Substitutions in a minibinder against SixA

The target is phosphohistidine phosphatase SixA from unclassified Elusimicrobiota.

Target sequence: MNELVFLRHGAALSVQESGASNDRGRRLAPEGKAQAELSARRLEAAGFSPEIIISSPYSRALETADIAAGRFPSAKRVSVEDLASPPSLTGVLQAIESAAGAAPSVLVVGHQPTLGALTAVLLKDPVPPLSTGSFAYLKLPLGLAGDSAELVEFFTPDDAS

Starting binder sequence: MSLKEMIELVKAIQDDVHEAHDHIDDKIEKLMKELKKKGEEEALKKLKKVSINFNAGVAIILDELAAVIKALKKELRKEEGGDDN

The two are predicted to dock like this:
């Protein structure tokens, strides 16, 4: 793994507005879809091309991943429960690595505060919390375990609009 | 209530924490945008600190809830004949 993007899901509707039975079923709001589309376009323009999109199984994360998949149609799709219910930061990193396999470029769609915490741990530096639809784009010259992560871009779609 | 049902209840609590976090974070983001527009630099700086502390606090809560699930899963394995193989 040499490229890793952490993408927070877009803004979501309430449980009631989604017609959902619980938080897991909350769907993207129209502005959340626009956020995801802008962030996916930004990643494509930056030359990012993931082999796999790993997402939380929550509807808002799956819908964000669906929008990203429209820009990255060759990417494999997988959902990982630990992105929604993280056992620990180490545990969720292990789940990401296991799901990614040998993929050199990985897109991860998930939730705060986990994605911000993972970014800060990998960079060994505090980062701002990710807003809805924001991403942190990392390069990993020595792989995920190689302690080499570098921030390429921290993008907030609402600041760009 | 069975151990399996207790695990599902802790997961439901985690879900409620996620929903509350998204809702609160959305309001914080909206306020940060308004403060930036108005050039309220000191208030914006303080609100960024609130956002950082809020996210850190939620991370601690979710991690502790995950530890409760881990403990319940360990007890469930004992009921099912131990953790061999």
């Amino acid at each position: 793994m040499n490229e890793l993007v952490f993408l927070r899901h877009g803004a979501a509707l309430s449980v009631q507005e989604s017609g959902a039975s619980n938080d897991r079923g909350r769907r993207l709001a129209p502005e959340g879809k626009a956020q995801a589309e802008l962030s996916a376009r930004r990643l494509e323009a930056a030359g990012f091309s993931p082999e796999i999109i790993i997402s939380s199984p929550y509807s808002r994360a799956l819908e964000t991943a669906d929008i990203a998949a429209g820009r990255f149609p060759s990417a494999k799709r997988v959902s990982v429960e630990d992105l929604a219910s993280p056992p620990s930061l180490t545990g969720v990193l292990q789940a990401i690595e296991s799901a990614a396999g040998a993929a050199p470029s990985v897109l991860v769609v998930g939730h705060q505060p986990t994605l911000g915490a993972l970014t800060a741990v990998l960079l060994k530096d505090p980062v701002p919390p990710l807003s809805t639809g924001s991403f942190a784009y990392l390069k990993l010259p020595l792989g995920l375990a190689g302690d080499s992560a570098e921030l390429v871009e921290f993008f907030t779609p609402d600041d760009a609009s | 209530m069975s151990l399996k049902e207790m695990i599902e209840l802790v997961k439901a609590i985690q879900d409620d924490v996620h929903e509350a976090h998204d809702h609160i974070d959305d309001k914080i983001e909206k306020l940060m945008k308004e403060l930036k527009k108005k050039g309220e630099e000191e208030a914006l700086k303080k609100l960024k600190k609130v956002s950082i502390n809020f996210n850190a606090g939620v991370a601690i809560i979710l991690d502790e809830l995950a530890a409760v699930i881990k403990a319940l899963k360990k007890e469930l394995r004992k009921e099912e004949g131990g953790d061999d193989n």

All structures and binding outcomes here are computed predictions, not measurements.

Step 1. Predicted affinity after D22A, E29K and K33I stands below that of the starting design. In the binder's first helix, Asp22 originally forms salt bridges with target Arg8, Arg26 and Arg60. Binder Glu29 pairs with target Arg8 and hydrogen-bonds to Ser131 and the Thr132 backbone, while binder Lys33 pairs with target Asp158. The variant cannot be placed reliably, so lost charge pairing is only a plausible explanation. The starting sequence remains the working design.

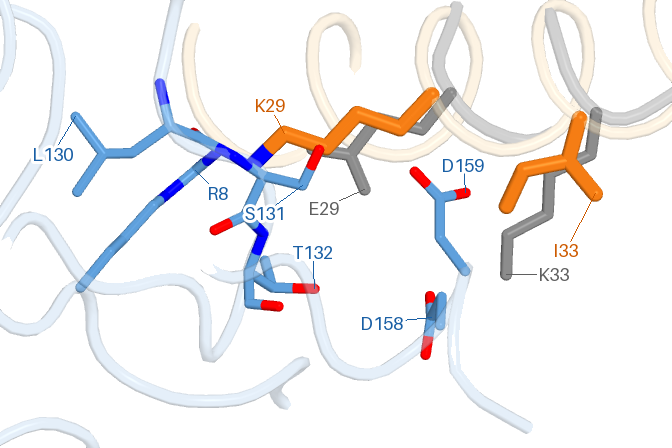
E29K and K33I overlaid on the earlier pose near target Arg8, Ser131 and Asp158, with old side chains gray, new ones orange and target residues blue. In every panel, a dashed line is a polar contact in that particular model; the discussion ignores those that don't recur across predictions.

Step 2. Carrying H18E, H21Q, D22E and D25Y, the binder is expected to attach less firmly. Beforehand, binder His18 and His21 hydrogen-bond to the target backbone at Ala84 and Gln112 respectively, and binder Asp25 joins Asp22 in pairing with target Arg8. The new pose is uncertain. Lengthening one acid and removing the other may spoil their fit to the arginines. None is kept.

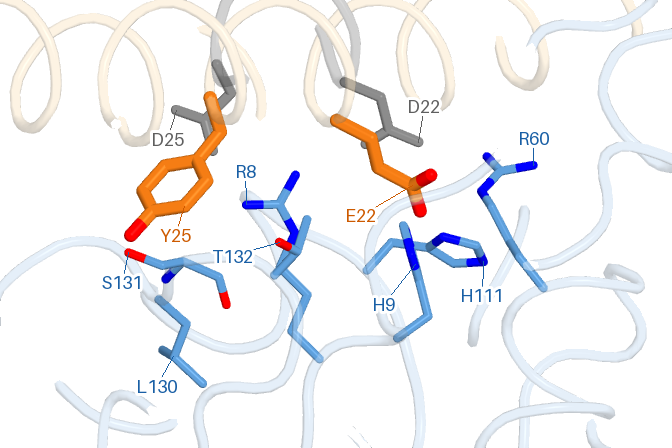
D25Y and D22E overlaid on the earlier pose near target Arg8, His9 and Arg60.

Step 3. With H21Q, E29L and A66N in place, predicted binding falls. Leucine cannot make the polar bonds of binder Glu29, glutamine may fit target Gln112 and Pro113 less well than histidine, and asparagine puts a polar group where Ala66, in the binder's second helix, meets target Pro87. Without a dependable pose these remain inferences, and the set is dropped.

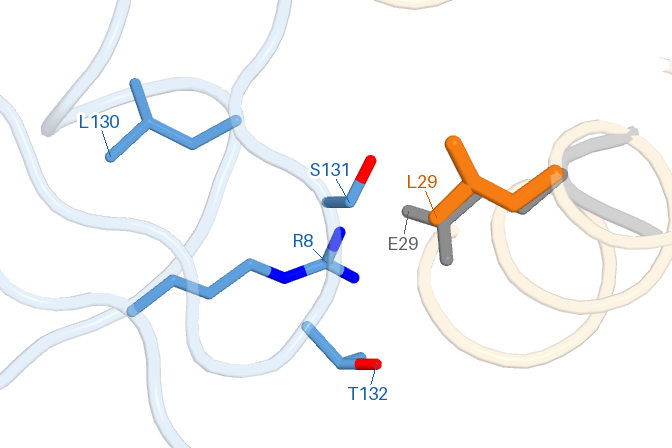
E29L overlaid on the earlier pose near target Arg8, Ser131 and Thr132.

Step 4. Together, D22Y, S51I and A66F are predicted to disfavor complex formation. Binder Ser51 only grazes target Pro129, so it has little contact to lose. Tyrosine, however, removes the charge facing the target's arginines, and phenylalanine adds bulk beside target Pro87. Either could hurt, but the variant's placement is unresolved. The working design stands.

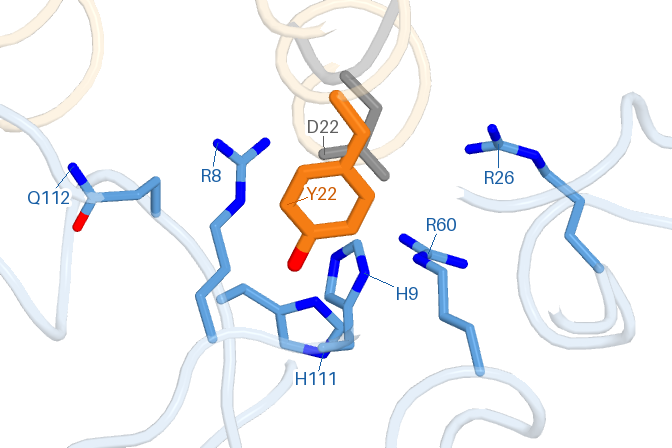
D22Y overlaid on the earlier pose near target Arg8, Arg26 and Arg60.

Step 5. The computed effect of H18F on binding is strongly favorable. Binder His18 hydrogen-bonds to the backbone of target Ala84, whereas Phe18 nestles against target Tyr58, Ala84 and His111. Burying a nonpolar ring among these side chains appears to be worth much more than the lost bond. H18F enters the working design.

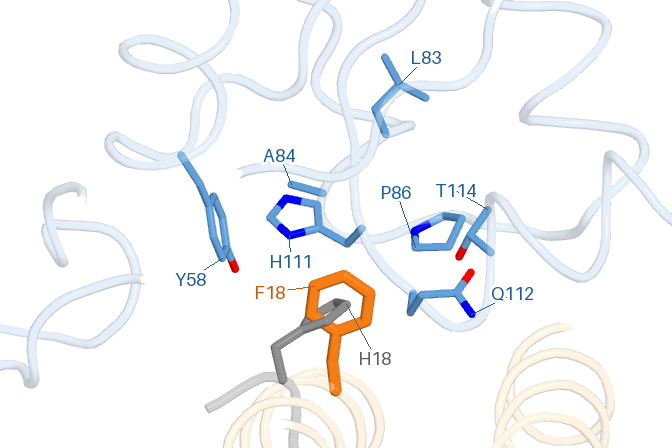
H18F beside target Tyr58, Ala84 and His111.

Step 6. Predicted affinity after E29Q stands about level with that of the working design. Binder Gln29 keeps the contact with target Ser131 and the hydrogen bond to the Thr132 backbone. It gives up the salt bridge to target Arg8 but also removes a negative charge near target Asp158, and these effects may cancel. Glu29 stays.

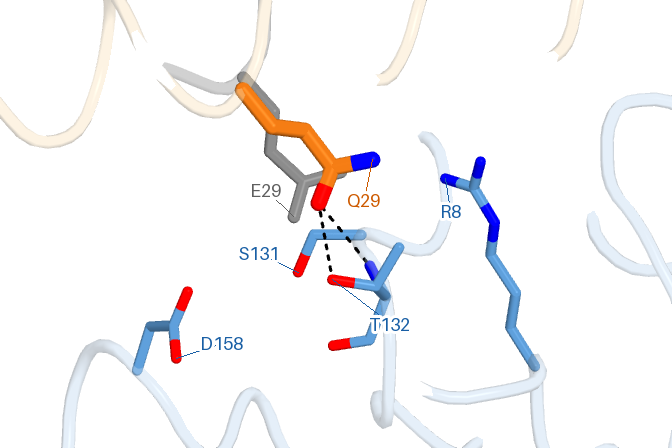
E29Q beside target Arg8, Ser131, Thr132 and Asp158.

Step 7. Carrying D63E, the binder is expected to attach about as firmly as before. Asp63, in its second helix, scarcely reaches target Ser88 and Leu89. The longer glutamate rests against both and hydrogen-bonds to the Leu89 backbone. The cost of ordering a more flexible side chain may offset these contacts, and the substitution is not adopted.

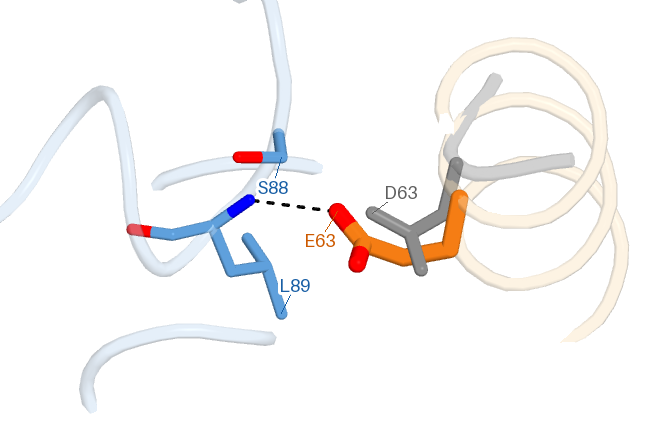
D63E beside target Ser88 and Leu89.

Step 8. With E19Y, D26Y, N55W and L62Y in place, predicted binding falls sharply. In the working design, binder Glu19 lies against target Asp23, and binder Asp26 pairs with target Arg26. Binder Asn55 hydrogen-bonds to target Gln112 and, like binder Leu62, touches target Pro113. Four large aromatics may crowd this surface, although no trustworthy pose emerges to show it. All are discarded.

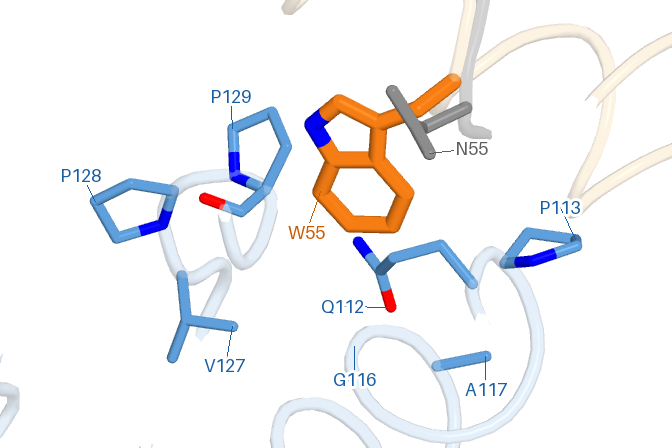
N55W beside target Gln112, Pro113 and Pro129.

Step 9. K33R is predicted to disfavor complex formation. Binder Lys33 now forms salt bridges with both Glu31 and Asp158 of the target, while arginine keeps only the Asp158 pairing. Elsewhere, binder Asn55 loses its hydrogen bond to target Gln112. These losses probably explain why preserving the charge is not enough, and Lys33 stays.

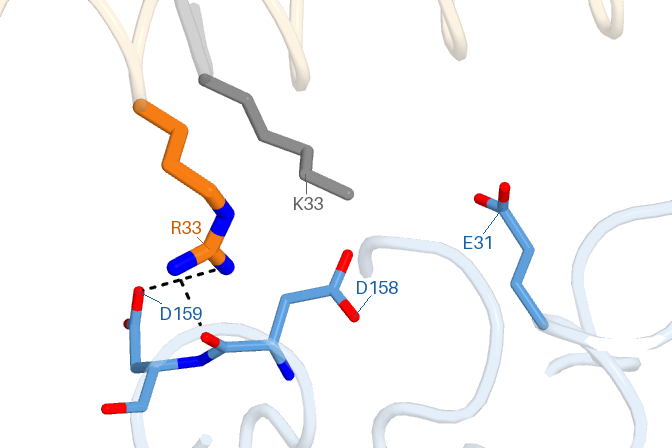
K33R beside target Glu31, Asp158 and Asp159.

Step 10. The computed effect of Q14H, I52Y and D63E on binding is favorable. Binder His14 lies against target Ser85 and Pro86, where glutamine only brushes Pro86, and binder Glu63 repeats its contacts from step 7. Binder Tyr52 trades isoleucine's packing against target Pro129 for glancing contacts, and binder Asp15 loses a hydrogen bond to target Ser85. Since D63E alone is about neutral, His14 is a plausible contributor, but it is not isolated. All three are carried forward.

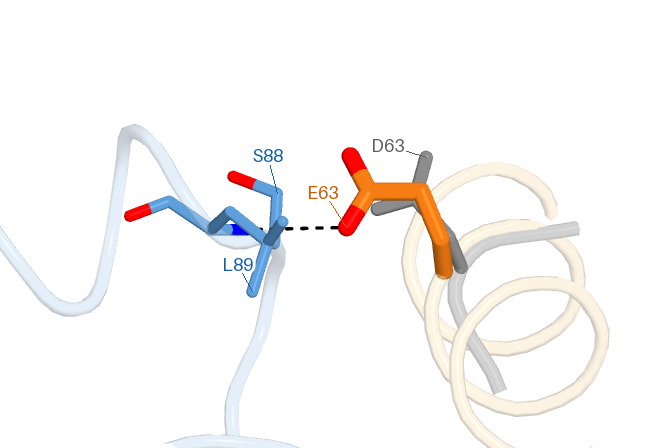
D63E near target Ser88 and Leu89.

Step 11. Predicted affinity after F18L, E19M and E63R stands far below that of the working design. Binder Leu18 keeps contact with target His111 but loses Tyr58, and binder Met19 still lies against target Asp23. Binder Arg63 leaves target Ser88 and Leu89 and only skims Pro87. The lost packing seems to outweigh new hydrogen bonds from binder Asp15 and Glu29 to target Tyr58 and Ser131 respectively. The set is dropped.

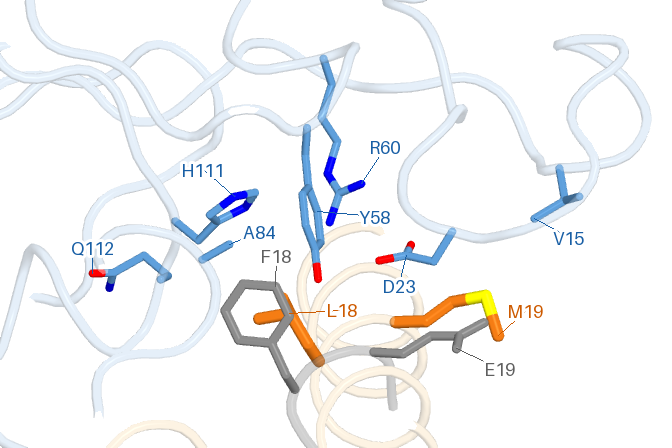
F18L and E19M beside target Asp23, Tyr58 and His111.

Step 12. Carrying S2N, H23L, E29Q and M32Q, the binder is expected to attach more firmly. Its positions 2 and 32 have no lasting target contact before or after, and its position 23 stays marginal near target Arg26. Binder Gln29 loses the salt bridge to target Arg8, keeps the hydrogen bonds to Thr132, and replaces a like-charge approach to Asp158 with a hydrogen bond. That may help, but E29Q alone is about neutral in step 6, so the contacts do not fully explain the gain. All four join the working design.

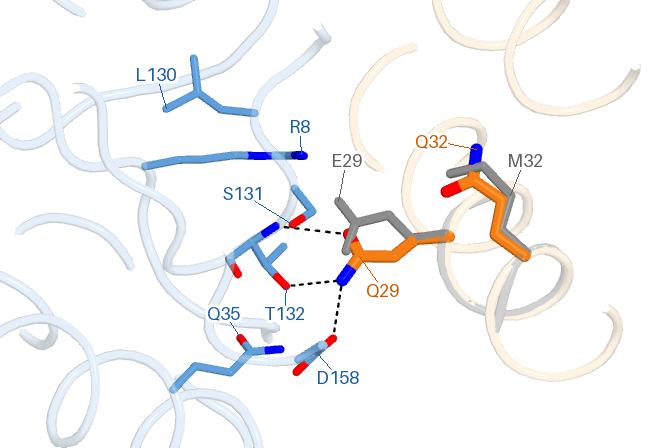
E29Q and M32Q with target Arg8, Gln35, Thr132 and Asp158.

Step 13. With E19R, H21M, N55I and L62V in place, predicted binding falls steeply. Binder Met21 and Ile55 keep some packing but lose the hydrogen bonds to target Gln112, and the shorter Val62 hardly reaches target Pro113. Binder Arg19 touches target Asp23 without forming a salt bridge. Hydrogen bonds from binder Asp22 to target His9 and from binder Gln29 to target Asp158 also disappear. The thinner polar network is a likely cause, and none is kept.

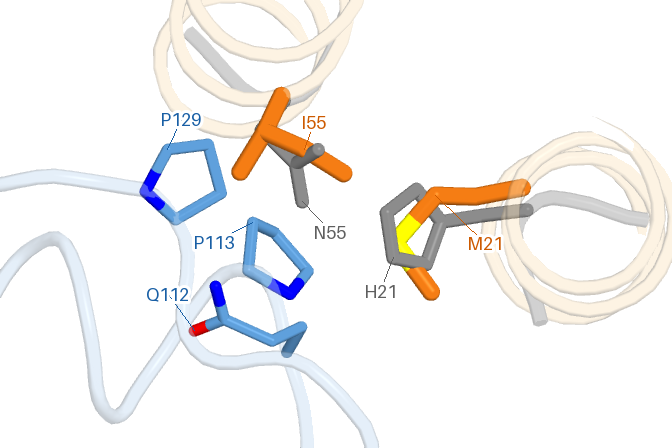
N55I and H21M beside target Gln112, Pro113 and Pro129.

Step 14. F18M is predicted to disfavor complex formation. Binder Phe18 sits against target Tyr58, Ala84 and His111, whereas methionine loses Tyr58 and makes only faint contacts nearby. Binder Ala66 also loses its packing against target Pro87. As with leucine in step 11, a nonpolar chain seems a poor replacement for the flat ring, and Phe18 stays.

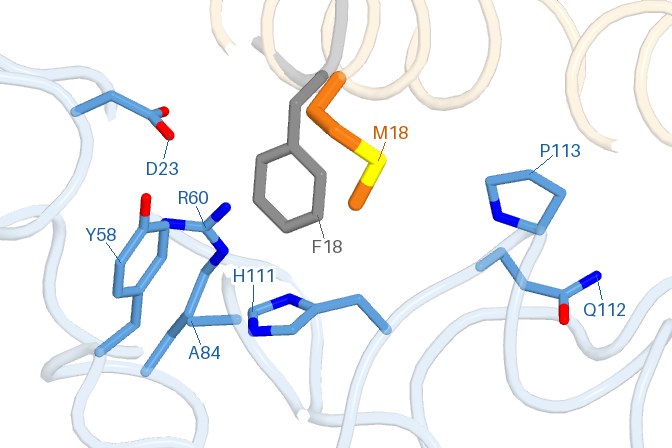
F18M beside target Tyr58, Ala84 and His111.

Step 15. The computed effect of E19K, D26E, Q29S and N55M on binding is strongly detrimental. Binder Glu26 gains a salt bridge to target Arg26, but binder Lys19 makes none with target Asp23. The binder's short Ser29 loses the hydrogen bonds to target Thr132 and Asp158, and its Met55 exchanges the bond to target Gln112 for added packing against Pro113 and Gly116. Binder Phe18 also slips from target Tyr58. The losses apparently dominate, and the set is dropped.

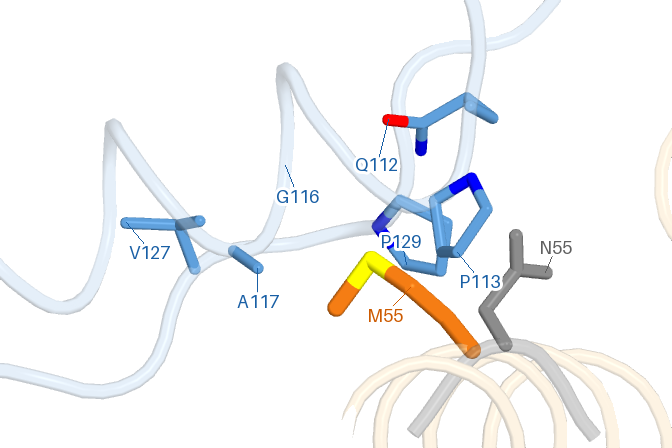
N55M beside target Gln112, Pro113, Gly116 and Pro129.

The best design overall comes from step 12. It carries S2N, Q14H, H18F, H23L, E29Q, M32Q, I52Y and D63E, has a confidently modelled interface, and is predicted to bind far better than the start.

Final binder sequence: MNLKEMIELVKAIHDDVFEAHDLIDDKIQKLQKELKKKGEEEALKKLKKVSYNFNAGVAIILEELAAVIKALKKELRKEEGGDDN

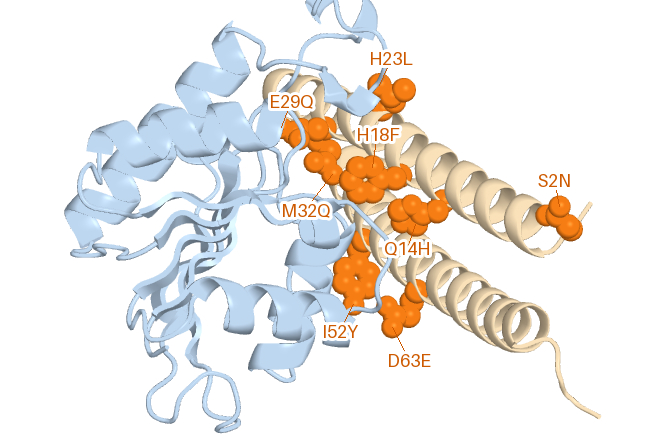
The final complex, with the target pale blue, the binder pale orange and substituted side chains as orange spheres.

The predictions most clearly favor phenylalanine at binder position 18, against target Tyr58, Ala84 and His111, and lysine over arginine at 33, near target Asp158. Grouped substitutions, which are weaker evidence, support binder Asp22 and Asp25 facing the target's arginines, and binder His21 and Asn55 hydrogen-bonding to target Gln112. They also support binder His14, Leu62 and Ala66 against target Pro86, Pro113 and Pro87 respectively. Glutamine or glutamate at binder position 29 reaches target Thr132, and either acid suits binder position 63.

The predictions argue against removing the Phe18 ring, trading the polar anchors for hydrophobic side chains, or adding several bulky aromatics at once. Even the apparent charge mismatch between binder Glu19 and target Asp23 offers no clear gain: every variant replacing that glutamate is predicted to bind far worse, though always alongside other substitutions.